Mutating a minibinder against the Streptococcus M protein trans-acting positive regulator

Target sequence: MAELKEEFQDLFCLRVIRRTVHLDIYTKLNPLVYFHRIYQGSIFLRLLCYFLREEKESFACFIQKEYLSRATGYRLCDKCLDFLKGIRLSLDKYQVIGPEYRIRFLIALLEYKFGIHLYAITEKELEIVFDLISASNAHLSIEAFEEATEESRFFCILMVLMWKRKDFAADIPESPELTRLKTLFIYPKLLSLTKNIMESALEITFTQADYDYLFLAYCTDSQSFFQRQMVR

Starting binder sequence: DDDDSFFAFFLFYEFFIEKFERLKKLVEELIDDDDDDDDDEDDIWDRAERFDDDGDDDNDKIIILLVLLLAISLQMKFFFAEDE

Every structure and outcome here is a computed prediction, and none has been confirmed by experiment.

1. Q: Were the binder to carry D4G and D60K, how would it fare against the starting sequence? A: Likely better, so this variant becomes the parent sequence, the best design so far. G4 gives up a salt bridge to target K79 but removes an acid beside target D82. In helix 3, where D60 had no stable contact, K60 lies against target L140 and F185 and hydrogen-bonds to the target H139 backbone. Either mutation could be responsible, and the binder also shifts position.

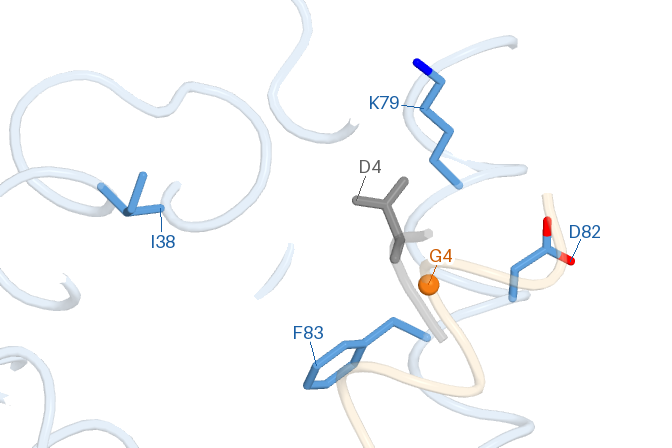
D4G near target K79, D82 and F83, with the old side chain gray, the new one orange and target residues blue. Dashes in these pictures mark polar contacts in a single prediction; the text follows the consensus of the predictions, so the two can differ.

2. Q: Does the variant with K19R, L23A, D52N and I63V bind more tightly than the parent sequence? A: Yes, it is predicted to, and all four mutations carry forward. R19 keeps the salt bridge to target D221, while A23 lets go of target Q223. Loop residue N52 newly meets target L184 and hydrogen-bonds to the target F185 backbone, and V63 settles against that same phenylalanine. A closer fit there may explain the gain, though the binder moves and no mutation is isolated.

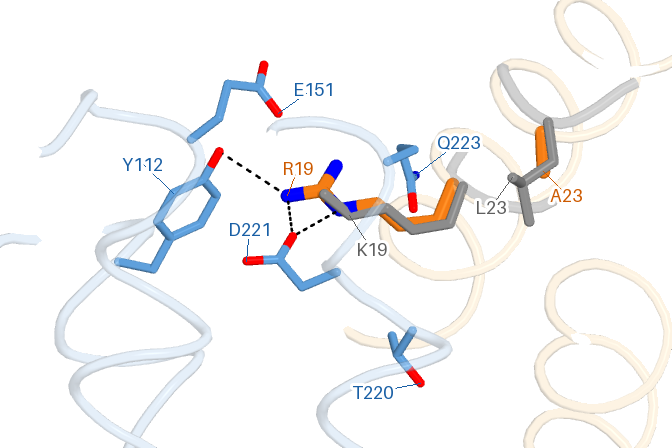
K19R and L23A with target Y112, D221 and Q223.

3. Q: Could V67K and F78Y boost affinity for the target? A: No, they likely reduce it sharply. In helix 3, V67 touches target L184, I186 and F215, whereas K67 retains only the first. Y78 adds hydrogen bonds to target P173 and S175 but loses target Y101 and R102. Placing a charge in the hydrophobic patch at position 67 is a plausible cause, though Y78 may contribute.

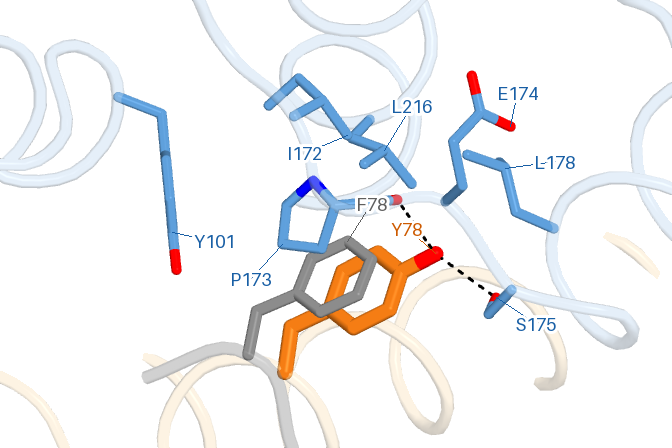
F78Y with target Y101, P173, S175 and L216.

4. Q: Is this binder improved by F7L and F15P? A: It appears not; predicted binding is far worse. L7 keeps target F83 and adds target F44. P15, however, loses the phenylalanine's contacts with target L109, F154 and T220. Proline also lacks the amide hydrogen that a helix needs, making this mutation in helix 1 the likelier culprit.

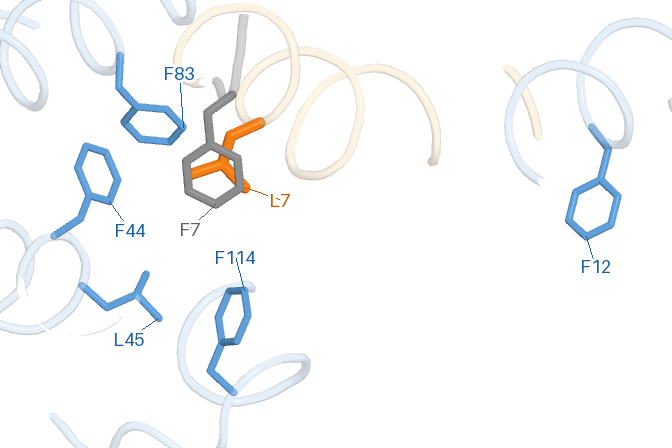
F7L with target F44 and F83.

5. Q: With D1V, E14L, D57E and A81V, how would the binder fare? A: Likely on par with the parent sequence, which stays. L14 trades a salt bridge to target K113 for contact with target L23. E57 hydrogen-bonds to target S141, the V81 backbone bonds to target R88, and V1 makes no lasting contact. The gains and losses may cancel, or each may matter little.

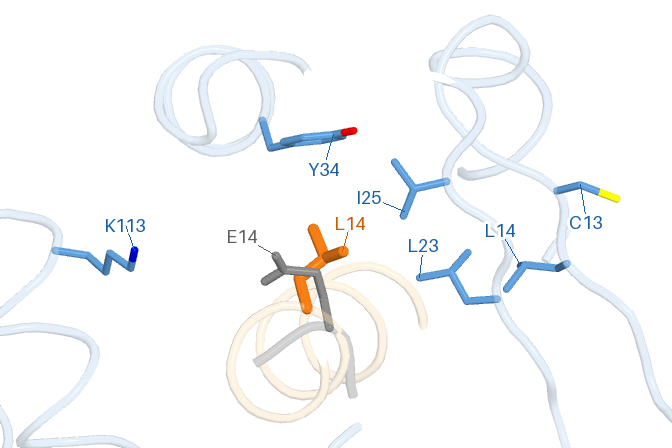
E14L with target L23 and K113.

6. Q: Does the D1K, F78I variant bind more tightly? A: No, about as tightly in the prediction, so neither mutation is kept. Position 1 only grazes the target, before and after. I78 loses target S175 and L216 but retains target Y101, P173 and the backbone bond to target R102. An aromatic ring therefore seems optional here.

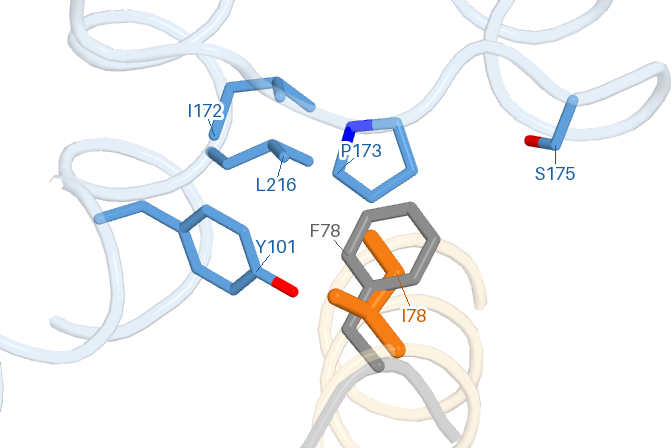
F78I with target Y101, P173, S175 and L216.

7. Q: Could W45F and N52D strengthen binding? A: No, they likely weaken it greatly. In helix 2, F45 still meets target R180 and L181 but no longer target E177. D52 loses hold of target L184 and F185, the binder shifts, and binder D54 loses its salt bridge to target K189. Aspartate cannot donate the hydrogen bond that an asparagine side chain can offer a backbone carbonyl, which may explain the loop's release.

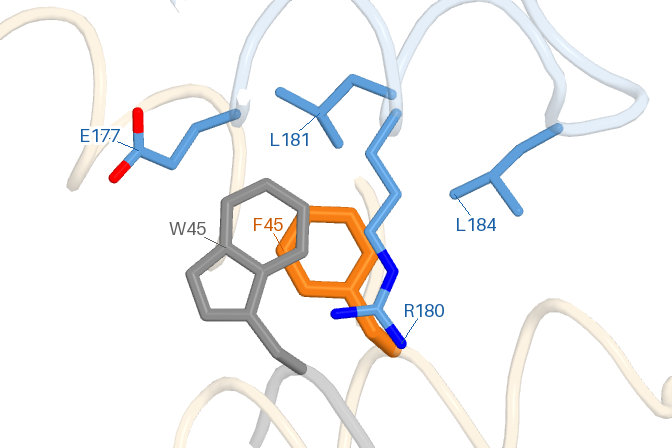
W45F with target E177, R180 and L181.

8. Q: Do L11H, A48D, L68F and A71E improve the binder? A: It appears not; the prediction is far worse, with no reliable placement on the target. In the parent sequence, L11 rests on target L109, A48 skims target L184, L68 meets target C219 and F226, and A71 faces target C219. Added charge, polarity or bulk could spoil these nonpolar contacts, but no new contacts can be trusted to show which.

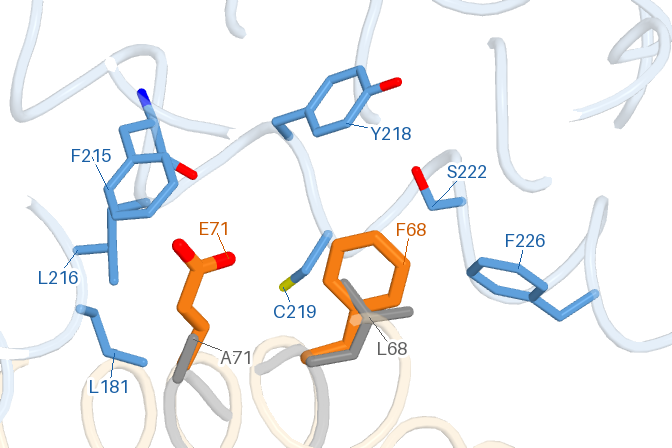
L68F and A71E with target C219 and F226.

9. Q: Were the binder to carry L30K, L68I, L70F and K77G, how would it compare? A: Likely level with the parent sequence, which is retained. I68 keeps target C219 but loses target F226, and F70 takes over the leucine's contact with target L181. Position 30 stays off the interface, and G77 gives up only a faint touch on target E177. These hydrophobic exchanges in helix 3 seem tolerated.

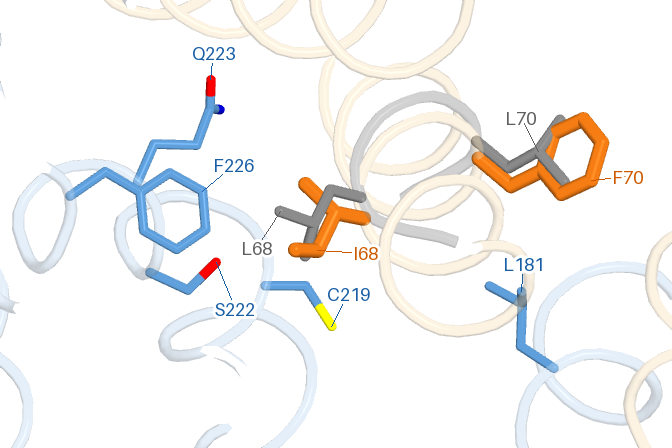
L68I and L70F with target L181, C219 and F226.

10. Q: Does the variant with F12M, E49D, F78L and A81E bind more tightly? A: No, it is expected to bind much less tightly. M12 keeps target I87, L106 and L109 but loses target F105. L78 loses target Y101, S175 and L216. D49 preserves the salt bridge to target R180, and position 81 still only brushes target R88. Since isoleucine is tolerated at 78, losing the F12 ring is a reasonable suspect, though leucine may also fit less well than isoleucine.

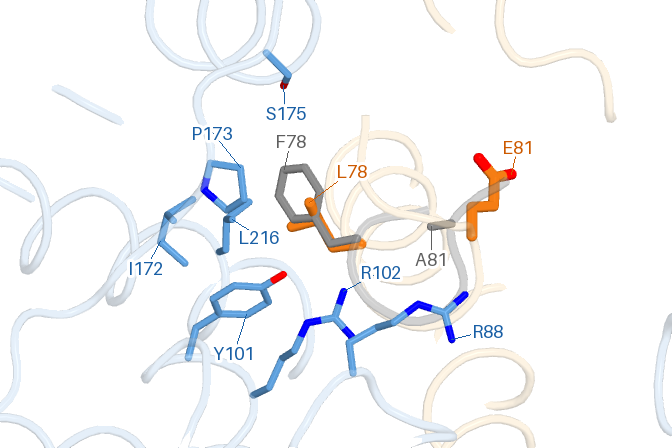
F78L and A81E with target R88, Y101 and P173.

11. Q: Could F9R and D40T raise affinity? A: Yes, they likely do, and both enter the parent sequence. F9, in helix 1, has no stable contact by this stage, whereas R9 forms a salt bridge with target E7 and lies along target F8 and G86. Binder Y13 also gains target L4 and F8. Loop position 40 stays clear of the target, so arginine, with its long stem and charged tip, is the likelier contributor.

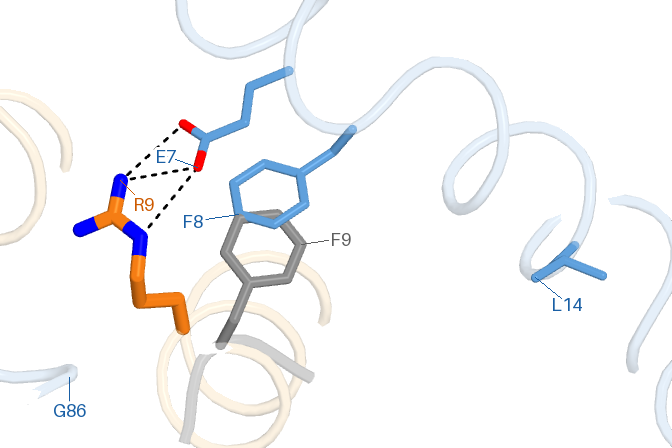
F9R with target E7, F8 and G86.

12. Q: Is the binder improved by Y13R and I64L? A: It appears not; predicted binding hardly changes, and the parent sequence stands. R13 loses target L4 and F8, while L64 keeps target L140, I142 and I186 but drops target F185. The salt bridge from binder R9 also disappears. The contacts do not explain why these losses cost so little.

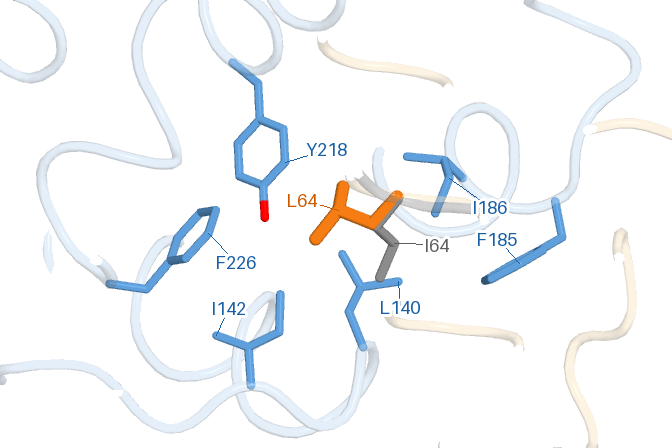
I64L with target L140, I142, F185 and I186.

13. Q: How would a binder carrying L11A, F12T, R19I and L74W fare? A: Likely far worse than the parent sequence. A11 scarcely reaches target L109, and T12 loses target I87, F105 and L106. I19 forfeits the salt bridge to target D221 and hydrogen bonds to target Y112 and Q223. W74 adds target I172, S175, L181 and L216 as the binder shifts, but this apparently cannot offset the losses along helix 1.

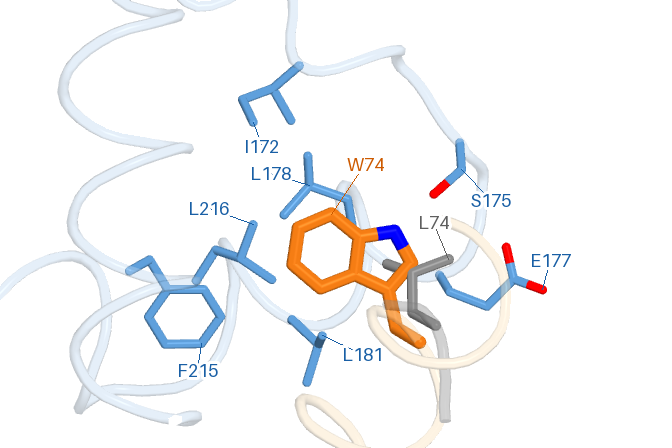
L74W with target I172, S175, L181 and L216.

14. Q: Does the F16L, D42E variant bind more tightly? A: No, its modelled binding is about equal, so it is set aside. L16 keeps target F105 but loses target T220, while the longer E42 reaches target R180 to form a new salt bridge. The two effects may be small or may offset each other.

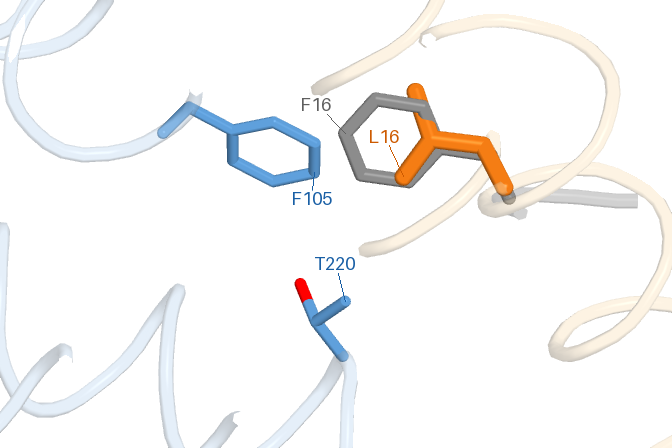
F16L with target F105 and T220.

15. Q: Could W45L and L68I boost binding? A: No, binding likely stays level, and the parent sequence is unchanged. L45 matches the tryptophan's contacts with target E177, R180 and L181, while I68 keeps target C219 and adds target F226. Tryptophan thus seems dispensable at 45, which points toward N52D as the trouble in variant 7 without clearing W45F.

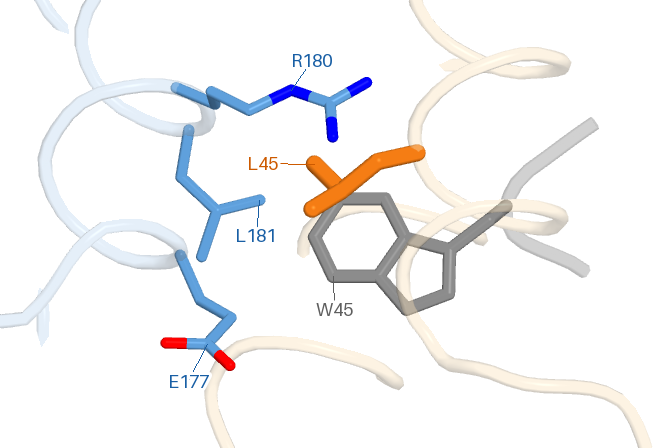
W45L with target E177, R180 and L181.

The best design is variant 11, predicted to bind far better than the start. It carries D4G, F9R, K19R, L23A, D40T, D52N, D60K and I63V.

Final binder sequence: DDDGSFFARFLFYEFFIERFERAKKLVEELIDDDDDDDDTEDDIWDRAERFNDDGDDDNKKIVILLVLLLAISLQMKFFFAEDE

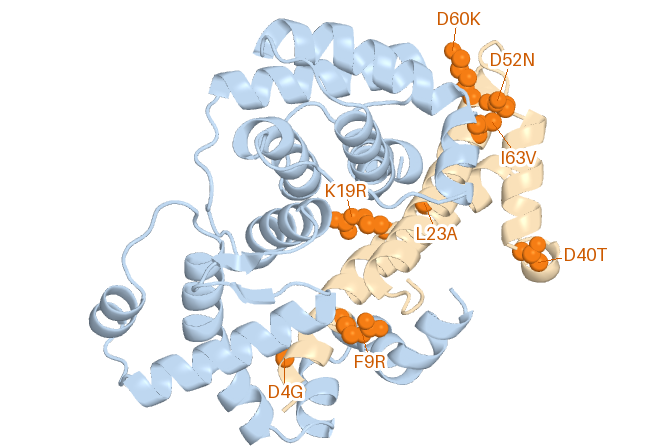
The final complex, with the target pale blue, the binder pale orange and side chains that differ from the start as orange spheres.

The predictions favor a hydrophobic core with polar contacts at its edges, although mutations always come in groups and individual roles are inferred. In binder helix 1, L11, F12 and F15 cover the target surface around F105, L109 and F154, with phenylalanine favored at 12 and 15. In binder helix 3, nonpolar residues at 64, 67 and 68 meet target L140, I186, F215 and C219, and a small A71 sits against target C219.

At the edges, the predictions favor binder R9 near target E7, R19 near target D221, and N52, K60 and V63 around target F185. Binder positions 16, 45, 64, 68, 70 and 78 accept some hydrophobic exchanges without gain. They disfavor variants with proline at 15, charge at 67 or 71, aspartate in place of N52, or smaller or polar side chains at 11 and 12.